# Shaping a two-helix minibinder against a STAS/SEC14 domain protein

The target was a STAS/SEC14 domain-containing protein from Cytophagales, an order of bacteria. Its binding site combined hydrophobic side chains on strands with surrounding helices and loops, which offered aromatic rings, acidic groups and exposed backbone.

Target sequence: MILQIFDNEYVACELDDSLPVLKHRWKKPLPGTIFRETLVAIQQRYVELSKSYANLAWLADTQLLGEVDEETEKWFSEVWEDLLFNKAGVKIHAVILGEDIFADYPMEKFKLQAAEKYKTHQVQLEVFSDEQEAYDWIRTR

The starting design was a 64-residue minibinder: QKRKRTPRQKFQAWLFRHTFKIIFRAAGAEIREENPDSEERKEKLEELDEPEQDFEEAMDEAEQ

Co-folded model of the target and the binder:
């Protein structure tokens, strides 16, 4: 069953309880302050939902996400990683990126190395070029 | 003939790099936790060096 968590001008966030996965999809570029505030809001919903759903996956569709300022990049490293992996305890993390970035790299090589050689029982992270690949990966976690 | 990246594409490349840096960091942390013997731990951590270096080189080339 798919439950809409919230849906606004910038982002759609939904729970698919069959996996389970908390998915958000960015609809367009947005100011860095709104981006960071929205991520924190989704993280808070993840914390609440993880009490009811074991092994709740995190899926971010960033295909339409635009530029981010230098402050946001720093915030990712200094604040967001801790909120996501330590405070929320995300164990299964998927990101959908624009297909054009994958054309520049031997993605099969890097995905295979990261997913197979270095996977852990505690945290698994992977990147994808489309939603179905991400769903298939999550189902086998 | 190299195409200039849009701001969206620059962010996508940054996010891709950032995600893999987390993956390599997590792999290293698990190796340390699972291998208390210092020699075996060192050997397994060294196996991360080449793939991590290859990744960083590929990202640097793509960002030019």

All structures and binding effects described here were computed, and none was measured.

The binder's first helix ran along the site, from the target's Q63 and D100, past L97 and V127, to Y118 and T120. Its second helix doubled back across the target's Y118, F110 and Y105. Each mutant was made from the running best, initially the starting design, and compared with it. Residues below belong to the binder unless assigned to the target.

## The core of the interface

Looking at Q9N/L15Y/A58I, the predicted binding verdict was unfavorable. Q9 had hydrogen-bonded to the target's D100, L15 had nestled against target T62 and L97, and A58 had touched target F110. The mutant could not be placed reliably, so its contacts were unknown. A shorter amide may have fallen short of its partner, or either larger side chain may have crowded the interface.

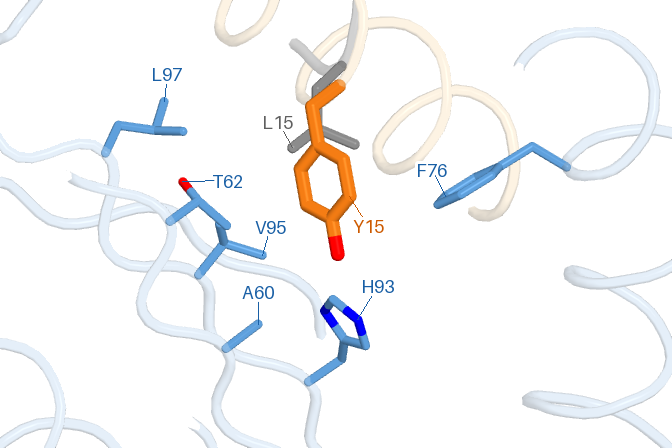
L15Y near target T62, F76, V95 and L97, with the old side chain in gray, the new one in orange and target residues in blue. Only one of the repeated predictions is pictured each time, with dashes for its possible hydrogen bonds; the text goes by what most predictions agree on, which may be fewer bonds.

With W14M/F16V/L48V, affinity for the target was predicted to decrease sharply. On the first helix, W14 had rested against the target's E73 and F76, and F16 against its L97, Y105, M107 and V127. On the second, L48 had met target Y118. No trustworthy binding arrangement emerged. Shrinking three hydrophobic side chains at once plausibly removed too much buried surface, though none could be blamed individually.

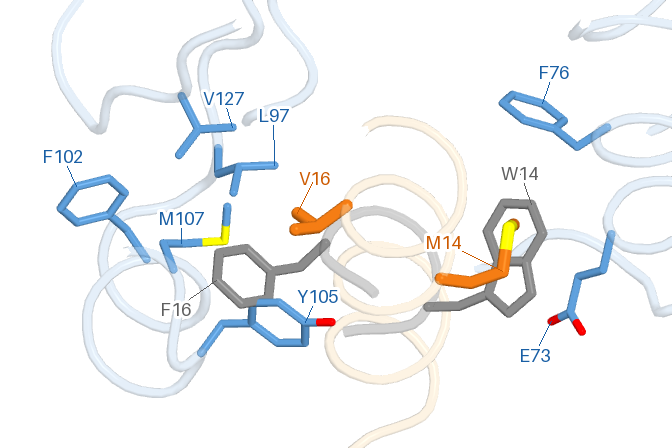
F16V and W14M with target E73, F76, L97, Y105, M107 and V127.

## The flanks of the two helices

Once M59A was introduced, the design was modelled as neither a tighter nor a weaker binder. Alanine still touched the target's Y105 from the second helix, suggesting that methionine's length was dispensable. Elsewhere, R3 gained a salt bridge to target D104, while E30 lost its hydrogen bond to target T120. The mutation was not kept.

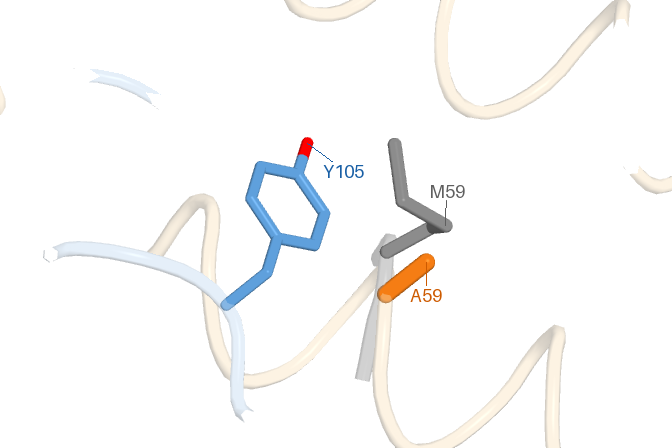
M59A beside target Y105.

With the running best as the baseline, E34Y greatly lowered predicted affinity. E34, late in the first helix, had made no lasting contact with the target, and the mutant's position was uncertain. The contacts did not explain this loss.

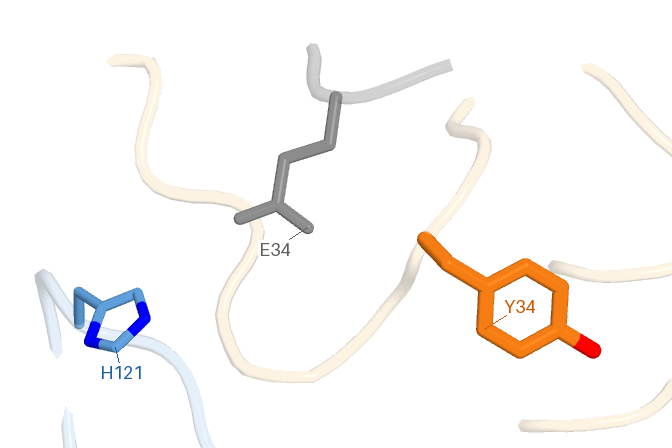
E34Y near target H121, with the mutant laid onto the earlier design's pose.

For the neighboring mutation E33S, the computed verdict was neutral. Glutamate had hydrogen-bonded to the target's Q122, whereas the shorter serine found no regular partner. That bond was probably worth little, as is common at an interface's rim, where water can stand in. The starting design remained the running best.

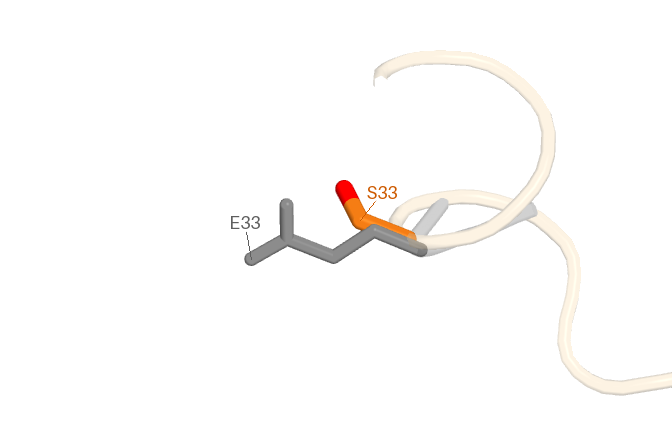
E33S, with the old binder laid onto the new pose and no target residue close enough to draw.

In the case of F24I/F55Y/M59R, affinity was expected to decrease. The original side chains had leaned on aromatic rings of the target: F24 on Y118, F55 on F110 and M59 on Y105. Where their replacements sat was unresolved. Losing a ring, or bringing a hydroxyl and a charge into largely nonpolar packing, could have been responsible.

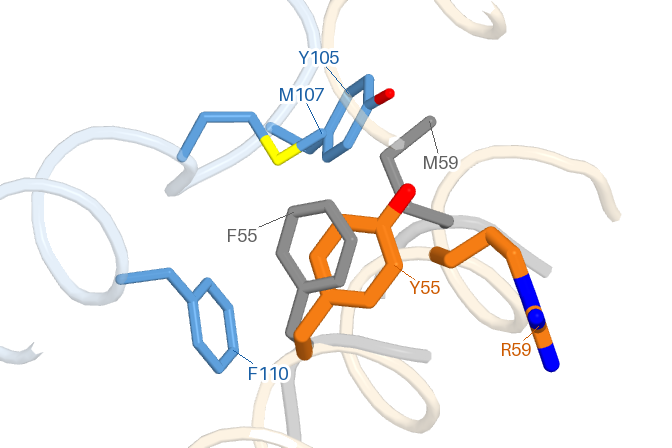
F55Y and M59R with target Y105, M107 and F110.

Once E30N/L48G/A62L was in place, the design became a much weaker binder in the predictions. E30 had touched and hydrogen-bonded to the target's T120, while L48 and A62 had met its Y118 and Y105, respectively. The mutant gave no dependable model of the complex. Glycine both removes packing surface and tends to loosen helices, making L48G a reasonable but unproven suspect.

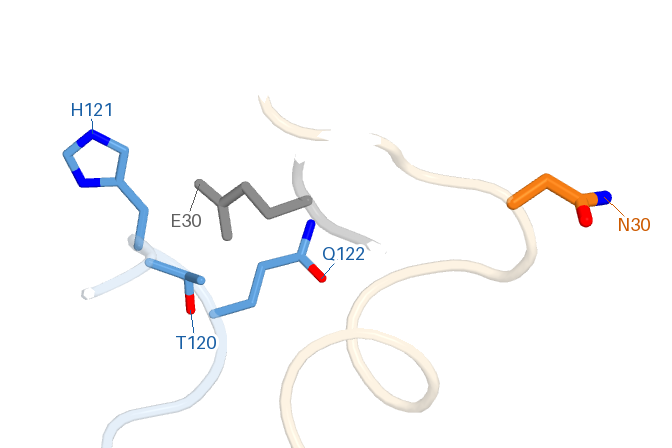
E30N near target T120, H121 and Q122, with the mutant laid onto the earlier design's pose.

Relative to the running best, Q12H/F24Y/L48F lowered the modelled affinity. Q12 had hydrogen-bonded to the backbone of target T62 and G98 and rested against target I101, while F24 and L48 had both contacted target Y118. The new contacts could not be established. A rigid histidine ring may have been a poor substitute for glutamine's flexible amide, or the other two replacements may have been too bulky.

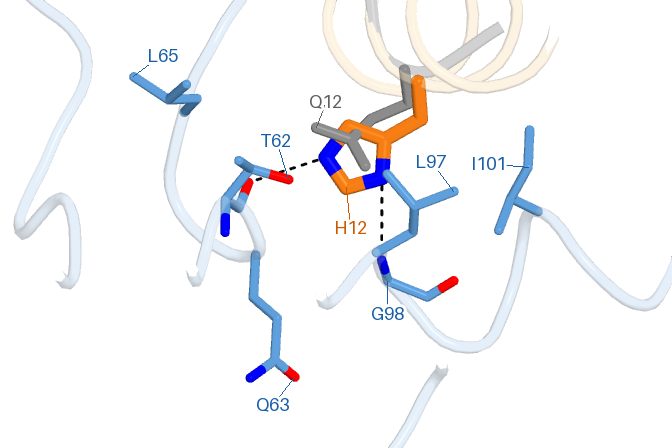
Q12H among target T62, Q63, L65, L97, G98 and I101.

Looking at P51F, the predicted verdict was favorable. Proline, in the second helix, had contacted only the target's Y118. Phenylalanine kept that contact and extended across the target helix bearing F110, Q113 and A114. The ring probably covered surface that proline had left open, and removing a proline may also have steadied the binder's helix. The gain came despite the loss of R5's salt bridge to target D104, and this mutant became the running best.

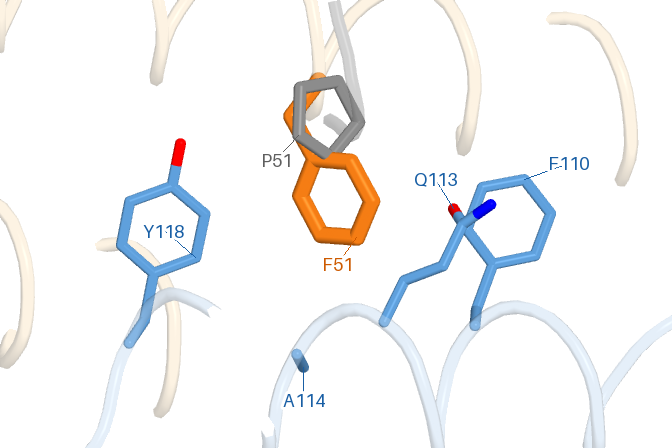
P51F with target F110, Q113, A114 and Y118.

## The first helix and its leading loop

With P7Y/R8N/F16A added, affinity was predicted to increase. P7 had rested on the target's E67, but Y7 only grazed target L64 and E67. R8 had formed a salt bridge with target D100, hydrogen-bonded to the backbone of target Q63 and touched target G66, whereas N8 merely brushed target L65. Of the target's L97, M107 and V127, which F16 had contacted, A16 retained just M107.

These losses did not explain the improvement. F20 newly reached target M107, and Q12 bonded to the backbone of target Q63, so a smaller residue 16 may have let the helix settle differently. Losing the proline was another possible cause. All three mutations were carried forward with P51F.

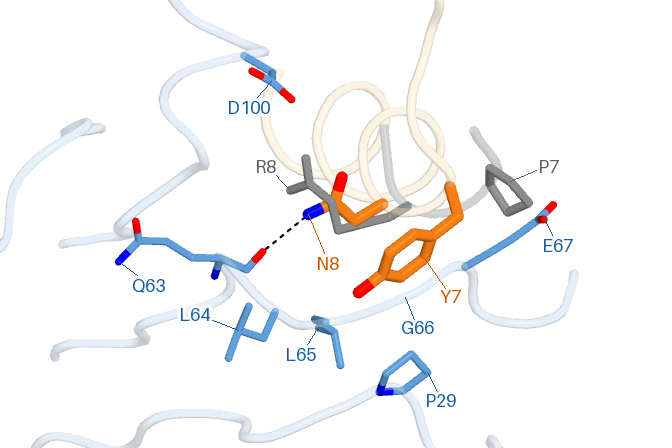
R8N and P7Y with target Q63, L64, L65, G66, E67 and D100.

Once T6Y/W14T/A58I was introduced, the design was predicted to bind far more weakly. Loop residue 6 made only glancing contact before and after. T14 still touched the target's E73 and F76 and added a hydrogen bond to the former, while I58 reached target P106 as well as F110. However, Q12 lost its bond to the backbone of target G98, and F20 slipped off target M107.

Threonine covers much less surface than tryptophan, even with the same neighbors, which may have mattered here. Yet A58I had also appeared in an earlier unfavorable mutant, so the cause stayed open.

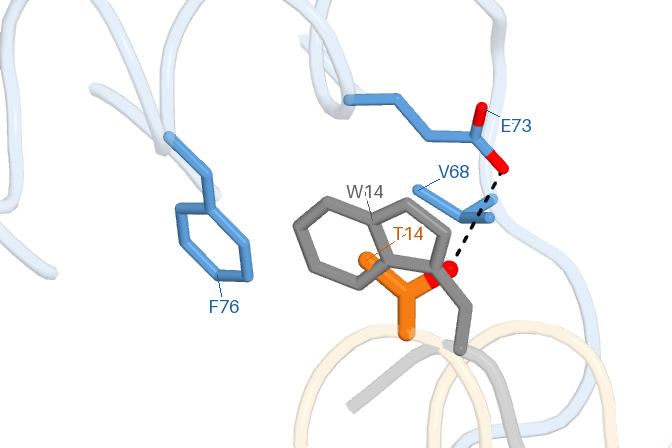
W14T beside target V68, E73 and F76.

Against the running best, R3I kept predicted affinity at baseline. Arginine, in the leading loop, had only skimmed the target's A103 and D104, and isoleucine made no consistent contact. There was apparently little to lose, and the running best stood.

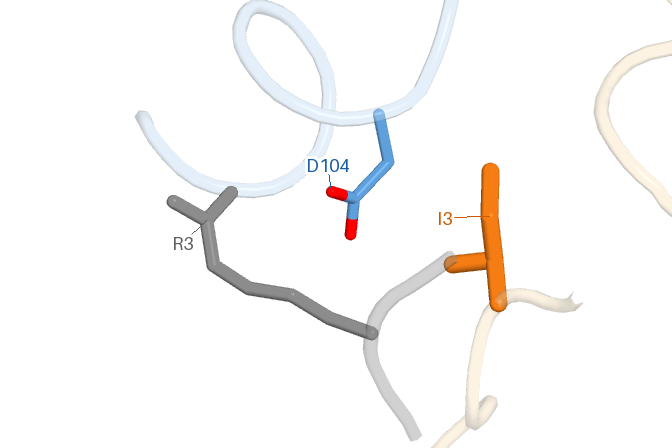
R3I near target D104, with the old binder laid onto the new pose.

For N8W/H18K/E30Y, the modelled verdict was unfavorable. W8 gained packing against the target's Q63 and L64. H18 had lain against target F76, S77 and E81, hydrogen-bonding to the glutamate; K18 touched the phenylalanine, hydrogen-bonded to the serine and formed a salt bridge with the glutamate. Y30 stayed against target T120 but lacked E30's bond to the backbone of target H121, and Q12 lost its bond to the backbone of target Q63. The new interactions seemingly did not repay the lost ones, and the mutant was set aside.

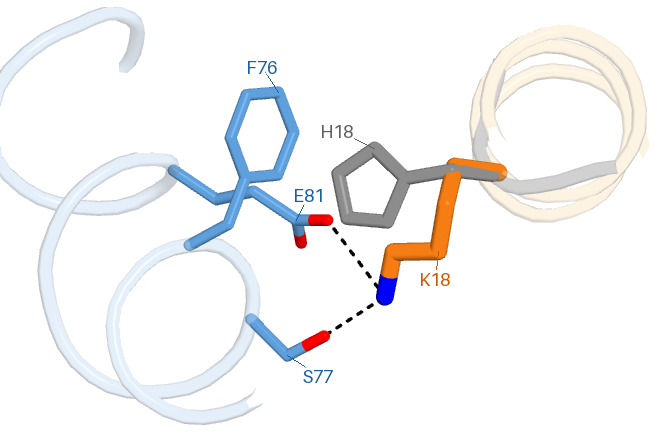
H18K with target F76, S77 and E81.

In the case of N8R, affinity was expected to increase. Where asparagine had hardly reached target L65, the restored arginine formed a salt bridge with the target's D100, hydrogen-bonded to its Q63 backbone and lay along its L64 and G66. Q9 also recovered its hydrogen bond to target D100, and F11 added contacts with target G66 and E67.

Arginine's long, positively charged side chain appeared well suited to spanning a loop and an acidic residue. This single mutation also suggested that P7Y/R8N/F16A had succeeded in spite of R8N. The mutant became the running best.

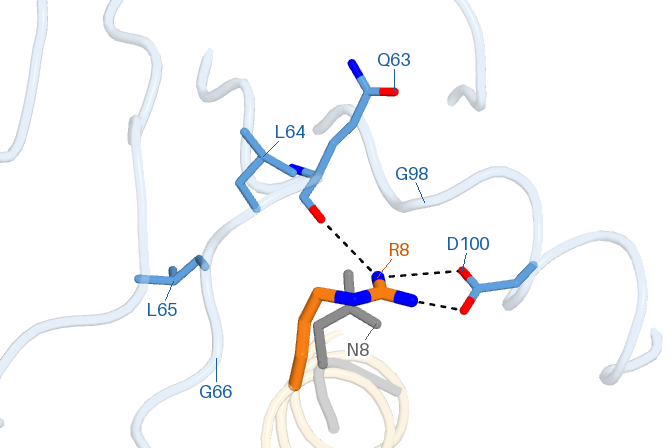
N8R with target Q63, L64, G66 and D100.

Once R5F was introduced, the design became a weaker binder in the model. Arginine had hydrogen-bonded to the target's Y105 from the leading loop, whereas phenylalanine had no stable partner on the target. The swap probably traded a useful polar contact for an exposed hydrophobic ring, and R5 stayed.

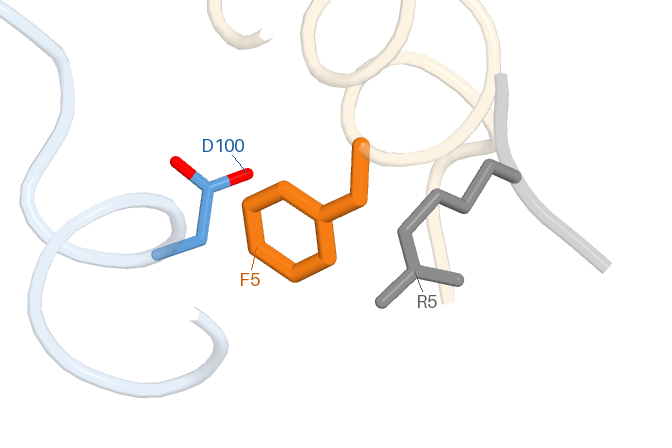
R5F near target D100, with the old binder laid onto the new pose.

## Along the target's loops

With the running best as the baseline, Y7S left computed affinity about level. Tyrosine had scarcely met the target's G66, while serine touched and hydrogen-bonded to target E67. Similar results from such different side chains suggested that neither the ring nor the new bond was decisive. Y7 was retained.

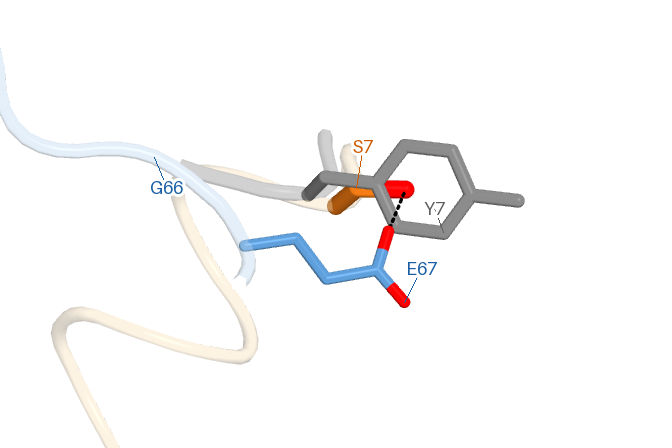
Y7S beside target G66 and E67.

Looking at E30D, the predicted binding verdict was neutral. Both acids rested against the target's T120 and hydrogen-bonded to its H121, with aspartate bonding to the backbone. The loop apparently accommodated either length, and the running best was unchanged.

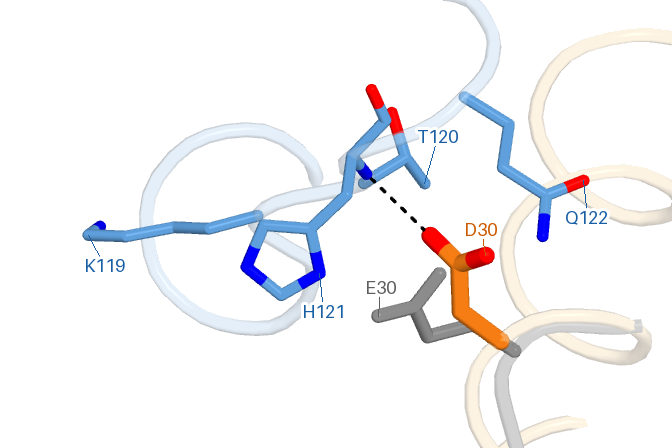
E30D with target K119, T120, H121 and Q122.

## The whole interface

The best design overall was the one produced by N8R, which differed from the start by P7Y/F16A/P51F. It was predicted to bind far better than the starting design, with a confidently modelled interface.

Final sequence: QKRKRTYRQKFQAWLARHTFKIIFRAAGAEIREENPDSEERKEKLEELDEFEQDFEEAMDEAEQ

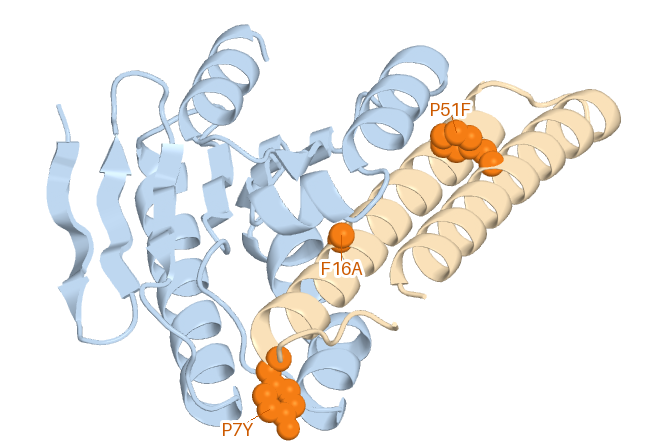
The final complex, with the target in pale blue, the binder in pale orange and the side chains changed by P7Y/F16A/P51F as orange spheres.

The predictions most clearly favored two features, each isolated by a single mutation: arginine at position 8, linking the target's D100 to its Q63 loop, and phenylalanine at 51, covering the target's F110, Q113, A114 and Y118. They also preferred arginine to phenylalanine at 5. Alanine at 16 and replacing proline at 7 were favored as a pair, but were never separated.

In the favored model, hydrophobic F11, W14, L15, F20, I22 and I23 formed the first helix's binding face, while L48, F51, F55 and A58 covered the target's aromatic residues from the second. Q9, Q12, H18 and R25 supplied polar partners for the target's backbone and acidic groups. Apart from F51, support for these choices came only from modelled contacts or combined mutations. Alanine at 59, aspartate at 30, isoleucine at 3 and serine at 7 or 33 were tolerated.

The predictions disfavored tyrosine at 34, along with combinations that shrank W14 or L48, enlarged L15 or A58, or replaced Q12, H18 or F24. Added bulk was no general recipe: the larger side chains they clearly rewarded were those that reached matching chemistry on the target.